Scientist: The target is 3-hydroxyacyl-[acyl-carrier-protein] dehydratase from Bacteroidales: MELLNNFFTIKSVETAGESANYTVSLNAGHAIYKAHFPEMPVTPGVCIIQMAVELLSYQLEKKLNIQTIKNVKFLSVISPDETPEVGYSIQGVKEADGVVEAKVTVASGEKTFAKISLICKTA

The starting nanobody, numbered sequentially, is: EVQLVESGGGLVQAGGSLRLSCVASGIQYDLLYMAWYRQPPGNERDWVATIVEERTKYADSVKGRFTVSRDNAKNTLYLQMNSLEPEDTATYYCWDNMALIWGQGTLVTVSS

Predicted starting complex, target first:
């Protein structure tokens, strides 16, 4: 399922060397949020991970499939009501032999929501 | 893949207590957003309680009687049900909002 331009949109990107820092806007009106407690919407963890994969795919201009999630930590929930825009910092991108590795930090200001270490395979 | 398995259901007399457990397996992260639902016989699935990080919220029909909690070290969500009434008779389901999955359910029958 593709989330880009449906569940979230890219507002801006800033690159520094090999890293890219995305600001994304969450679609608070998405059915995912309305199906489970409209009064307390929370971004599902699977969506947080899929957004990271889609941003990496966007950055590299390649279709990527998750091969392995080496590590994921969800430190705090992301509510679109409290944090309508969230930052995705993609770092440590390494690409070899059809395998792409990256480390992703999901944050807003000084608050960190998630840290994800991905191994993807090019389609 | 993530799986949720509920247990602790059974037959209890009105006024009694039960503690339900929901054990998550195959997860790689803490249980940050979990909920309990119930489906009375012949009816739709109703929301019972939610725990999000350290915050809890309850349906009006169970406030003061039910307590949701979790133990992330054991990947387990709990529902402590006190002062049970026949209207609490239902199959109780665990929901993980981070993984978007349901458990299989555990039947609670409250007799008068």
């Amino acid at each position: 399922m593709e989330l880009l331009n449906n569940f979230f949109t890219i507002k801006s990107v800033e690159t520094a060397g090999e890293s890219a820092n995305y600001t994304v806007s969450l679609n608070a009106g998405h059915a995912i949020y309305k199906a489970h407690f409209p009064e307390m919407p929370v971004t599902p963890g699977v969506c947080i991970i899929q957004m990271a994969v889609e941003l990496l795919s966007y950055q590299l201009e390649k279709k990527l499939n998750i091969q392995t999630i080496k590590n994921v930590k969800f430190l705090s929930v992301i509510s679109p009501d409290e944090t309508p825009e969230v930052g995705y910092s993609i770092q440590g991108v390494k690409e070899a032999d059809g395998v792409v590795e990256a480390k992703v930090t999901v944050a807003s200001g000084e608050k960190t929501f998630a840290k994800i270490s991905l191994i993807c395979k090019t389609a | 893949e993530v799986q949720l398995v509920e247990s602790g259901g059974g037959l209890v007399q009105a006024g009694g207590s039960l503690r339900l457990s929901c054990v998550a397996s195959g997860i790689q992260y803490d249980l940050l957003y979990m909920a309990w639902y119930r489906q009375p016989p012949g009816n739709e699935r109703d929301w019972v309680a939610t725990i999000v990080e350290e915050r809890t919220k309850y349906a009006d029909s169970v406030k003061g009687r039910f307590t949701v909690s979790r133990d992330n070290a054991k990947n387990t969500l709990y529902l402590q049900m006190n002062s049970l009434e026949p209207e609490d008779t239902a199959t109780y389901y665990c929901w993980d909002n981070m993984a978007l999955i349901w458990g299989q359910g555990t039947l609670v029958t409250v007799s008068s």

Colleague: All structures and effects here are computed predictions for the interface, not measurements.

Scientist: What does N97Q in the nanobody's CDR3 do?

Colleague: Predicted binding is essentially unchanged. Both amides only graze the target's H36, V42, P44 and G45. The starting sequence remains the working design.

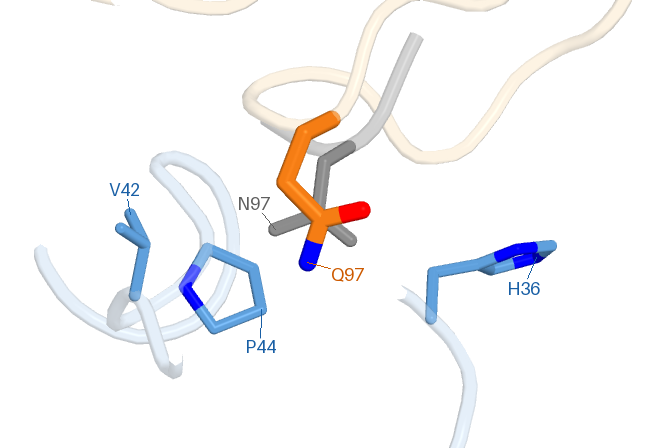
N97Q near target H36, V42 and P44, with the old side chain gray, the new one orange and the target blue. Throughout, dashed lines are the polar contacts of just the one model drawn; the discussion ignores those that don't recur across predictions.

Scientist: And V52W with K57N, in CDR2?

Colleague: The predicted effect is negative. V52 rests against target M40 and V77, while K57 skims E39. The variant cannot be placed reliably, so crowding by tryptophan is only a guess.

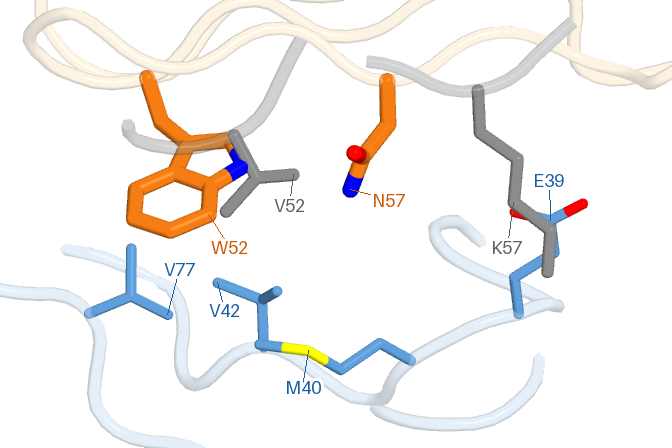
V52W and K57N with target E39, M40, V42 and V77.

Scientist: What about A99F in CDR3?

Colleague: It is predicted to strengthen binding. Alanine hardly reaches target V46, whereas phenylalanine lies against F74. The added nonpolar contact probably outweighs losses elsewhere, including a hydrogen bond from the binder's Y33. This becomes the working design.

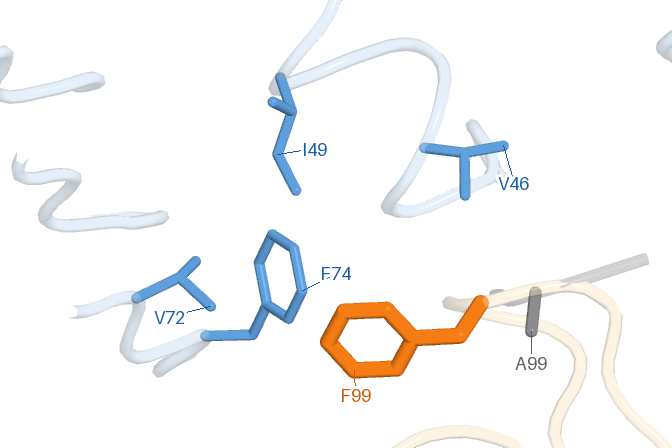
A99F with target V46, I49, V72 and F74.

Scientist: Suppose we combine D30E in CDR1 with E53L in CDR2?

Colleague: Predicted binding is weaker. Either acid at position 30 just brushes target F74. E53 hydrogen-bonds to target S76 and the V77 backbone, which leucine's side chain cannot do. That is the likelier cause, though neither substitution is isolated.

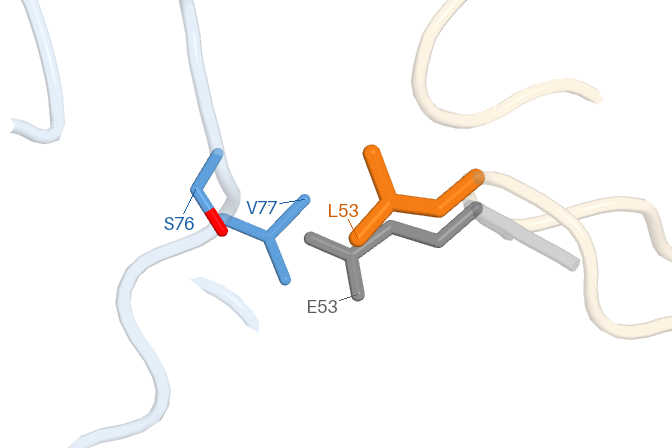
E53L with target S76 and V77.

Scientist: How does F99W compare?

Colleague: It is predicted to boost binding. Tryptophan keeps the contact with target F74 and adds V46, I49, I69 and V72. Its larger ring system seems to fill this hydrophobic patch better. W99 joins the working design.

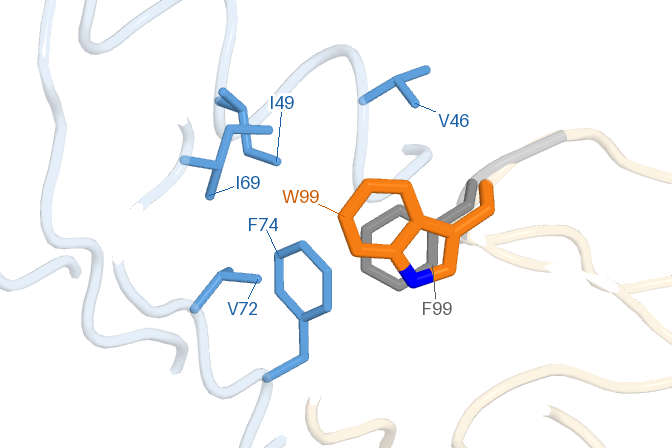
F99W with target V46, I49, I69, V72 and F74.

Scientist: What happens with K57I?

Colleague: The predicted effect is neutral. Lysine's salt bridge to target E39 gives way to a nonpolar contact with P38, apparently an even trade. K57 stays.

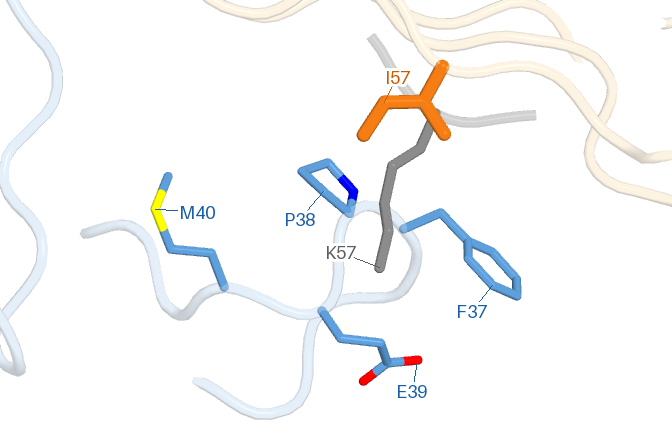
K57I with target F37, P38, E39 and M40.

Scientist: And D30S?

Colleague: Predicted binding holds steady. Aspartate only grazes target K73 and F74, while serine hydrogen-bonds to the F74 backbone. That bond may merely replace one to water, and the working design is unchanged.

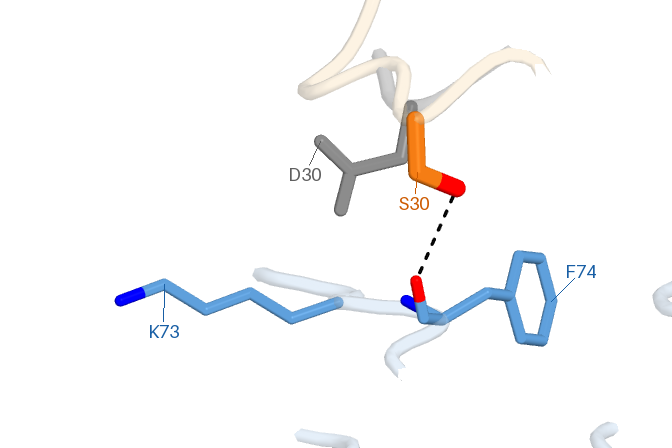
D30S with target K73 and F74.

Scientist: What about Y33R in CDR1 with R55T in CDR2?

Colleague: The pair is predicted to diminish binding. Y33 touches target V42; arginine adds F37, V77 and a hydrogen bond to the T43 backbone. However, the binder's L32 loses target L75, S76 and V77, and position 55 loses a faint contact with E82. Dislodging L32, or putting a charge among nonpolar groups, may outweigh the gains.

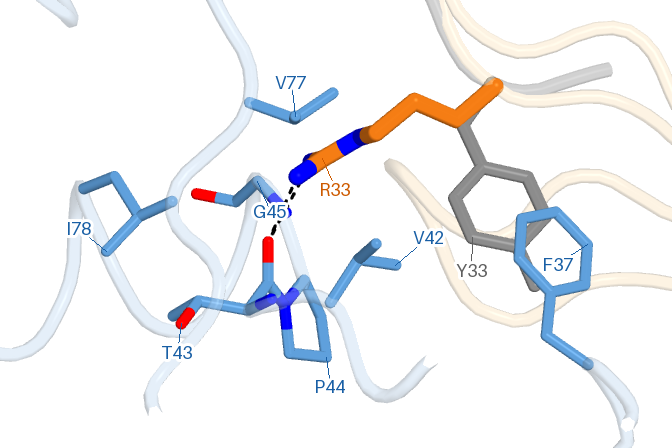
Y33R with target residues including F37, V42, T43 and V77.

Scientist: How does D30R with N97L fare?

Colleague: Predicted binding is stronger. Arginine hydrogen-bonds to the target's L75 backbone, and leucine settles against V42 and P44, nonpolar neighbors that asparagine scarcely reaches. Either could be responsible, and both enter the working design.

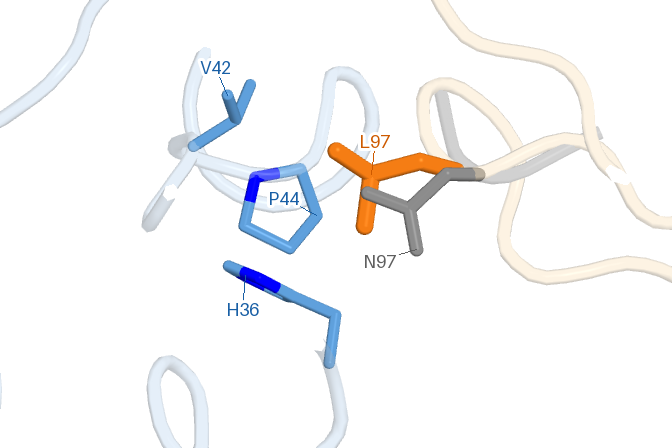
N97L with target H36, V42 and P44.

Scientist: And Y33I with W99N?

Colleague: The predicted effect is strongly negative, and no dependable binding geometry emerges. In the working design, Y33 meets target V42, and W99 covers I49, V72 and F74. A small amide probably suits that patch poorly, but Y33I may contribute too.

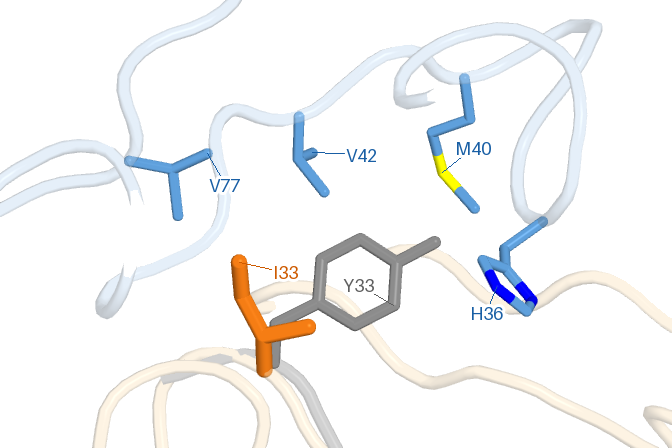
Y33I with target H36, M40, V42 and V77.

Scientist: What of L32F in CDR1 with W99S?

Colleague: Predicted binding is far weaker, again without a trustworthy placement. L32 normally lies along target F74 through V77. Phenylalanine might fit badly there, or serine might leave tryptophan's patch uncovered; this variant cannot separate the two.

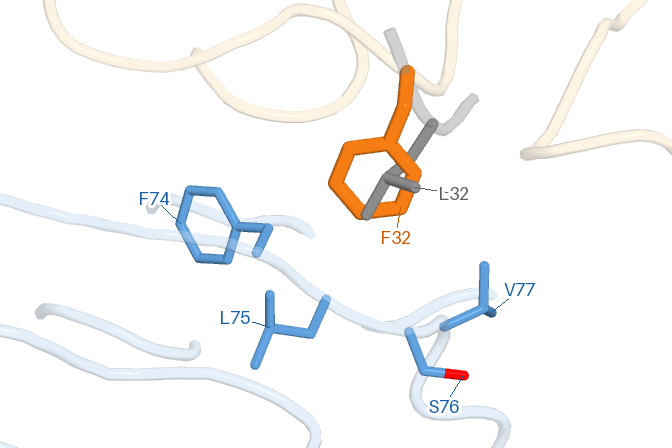
L32F with target F74, L75, S76 and V77.

Scientist: What does L32R do alone?

Colleague: It is predicted to weaken binding sharply. Arginine only skims target F74 and L75, and the binder's R30 and E53 lose their hydrogen bonds to L75 and S76. Leucine's fit appears to support its neighbors' contacts as well.

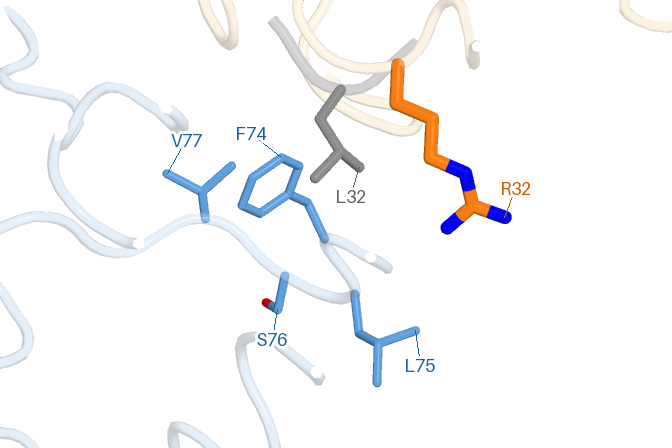
L32R with target F74, L75, S76 and V77.

Scientist: And L100V in CDR3?

Colleague: Predicted binding is about the same. The shorter valine loosens contact with target P44 and V46, while the binder's W95 picks up H36. The position seems to tolerate trimming, but L100 stays.

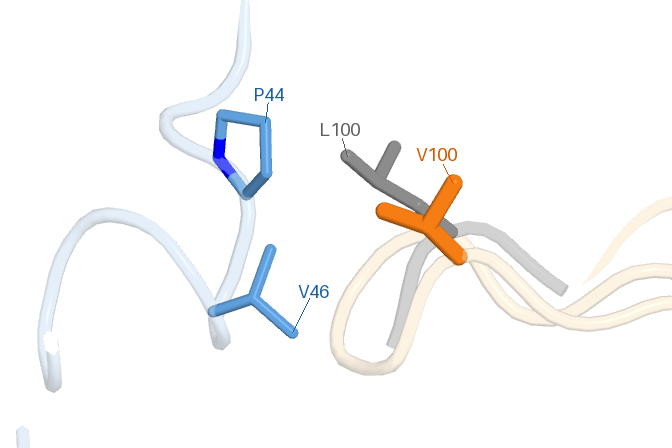
L100V with target P44 and V46.

Scientist: What comes of Y33N with R55F?

Colleague: They are predicted to diminish binding greatly. Asparagine hardly reaches target V42, where tyrosine sits, and phenylalanine fails to keep R55's contact with M40. Losing the ring at 33 is a plausible cause, though not an isolated one.

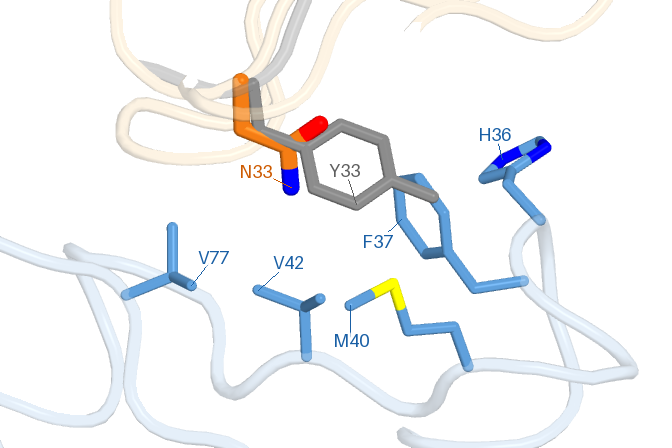
Y33N with target H36, F37, M40, V42 and V77.

Scientist: How about Y29K in CDR1 with R55T?

Colleague: The predicted effect is negligible, so neither is kept. Lysine leans on target K73 as tyrosine does, and threonine lets go of M40. R55 therefore looks dispensable, which points toward position 33 in the earlier variants that change both.

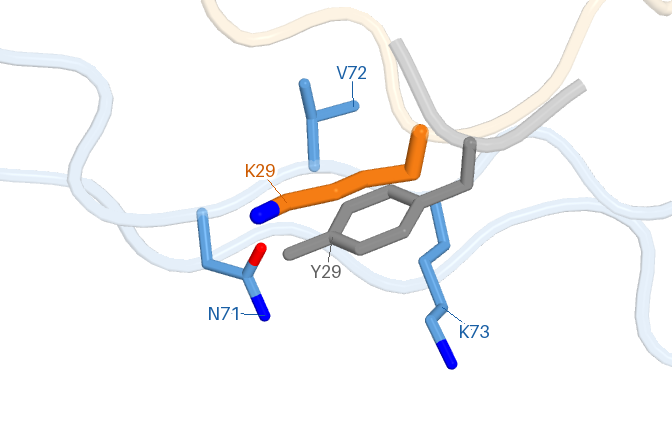
Y29K with target N71, V72 and K73.

Scientist: And L32H with K57H?

Colleague: Predicted binding is much weaker. H32 touches target F74, L75 and V77 and hydrogen-bonds to the F74 backbone, but R30's hydrogen bond and K57's salt bridge disappear. Since K57I gives up that bridge harmlessly, I suspect the polar ring at 32.

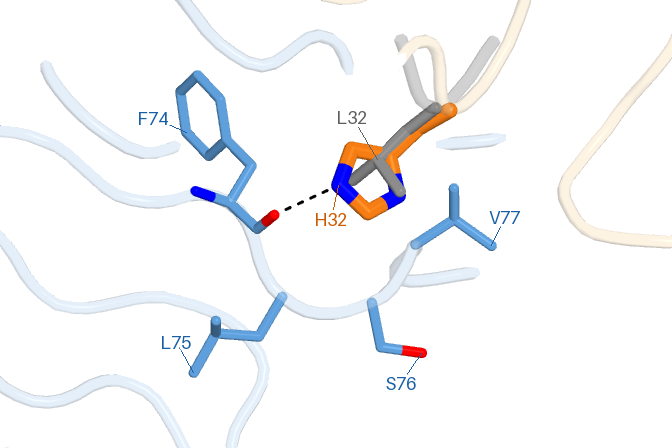
L32H with target F74, L75, S76 and V77.

Scientist: What about L32T?

Colleague: It is predicted to weaken binding severely. Leucine's contact along target F74 through V77 shrinks to glancing touches on F74 and V77. Threonine is probably too short and polar to cover this stretch.

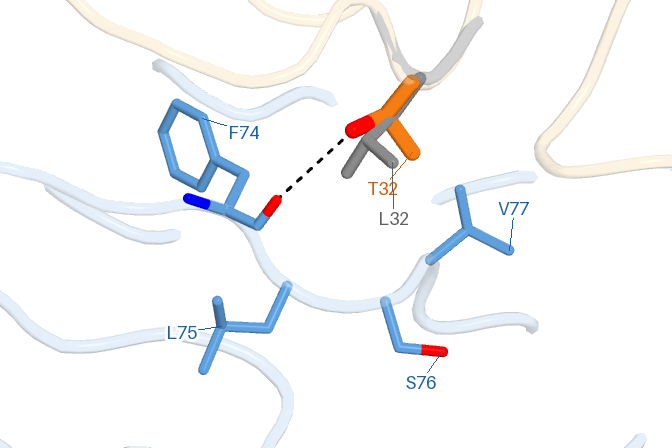
L32T with target F74, L75, S76 and V77.

Scientist: And Y33W with L97V?

Colleague: The predicted effect is heavily negative. Tryptophan retains target V42 and adds F37; valine keeps P44 but trades V42 for F37. The binder's K57 also loses its salt bridge. These contacts don't explain so large a drop.

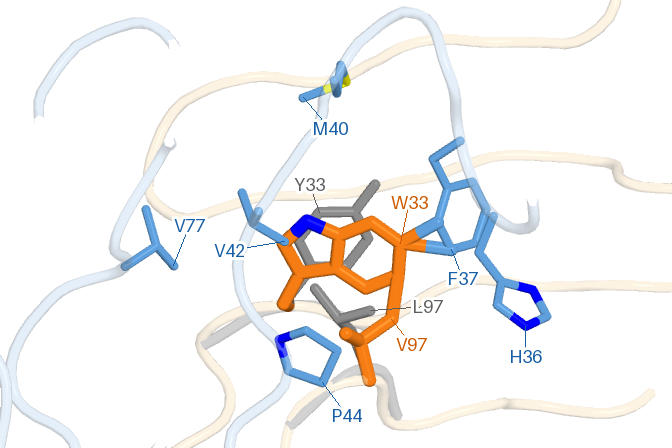
Y33W and L97V with target residues including F37, V42 and P44.

Scientist: Which design comes out best overall?

Colleague: The working design with D30R, N97L and A99W. Its predicted binding is far stronger than the start's, with moderate confidence in the interface. Its sequence is: EVQLVESGGGLVQAGGSLRLSCVASGIQYRLLYMAWYRQPPGNERDWVATIVEERTKYADSVKGRFTVSRDNAKNTLYLQMNSLEPEDTATYYCWDLMWLIWGQGTLVTVSS

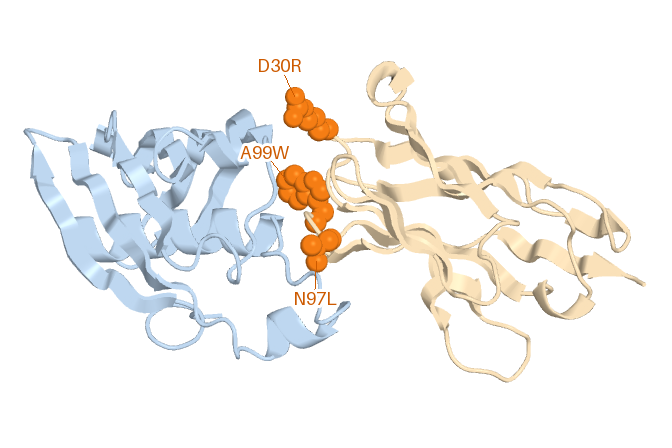
The final complex, with the target pale blue, the binder pale orange and side chains that differ from the start as orange spheres.

Scientist: So what does this target want from a binder?

Colleague: The predictions favor well-fitted hydrophobic side chains: a large aromatic at binder position 99, with tryptophan the best tried, against target I49, V72 and F74, and leucine at 32 along F74 through V77. They also favor keeping Y33 against V42, and pairing L97, on V42 and P44, with R30, which bonds to the L75 backbone. E53 supplies hydrogen bonds to S76 and V77, while M98, never varied, bonds backbone to backbone with G45 and V46.

Positions 29, 55, 57 and 100 look more forgiving. The predictions argue against charged or polar replacements for L32 and, from paired substitutions only, against small polar residues at 99, tryptophan at 52, or replacing Y33 or E53. An extra hydrogen bond seems no substitute for a good nonpolar fit.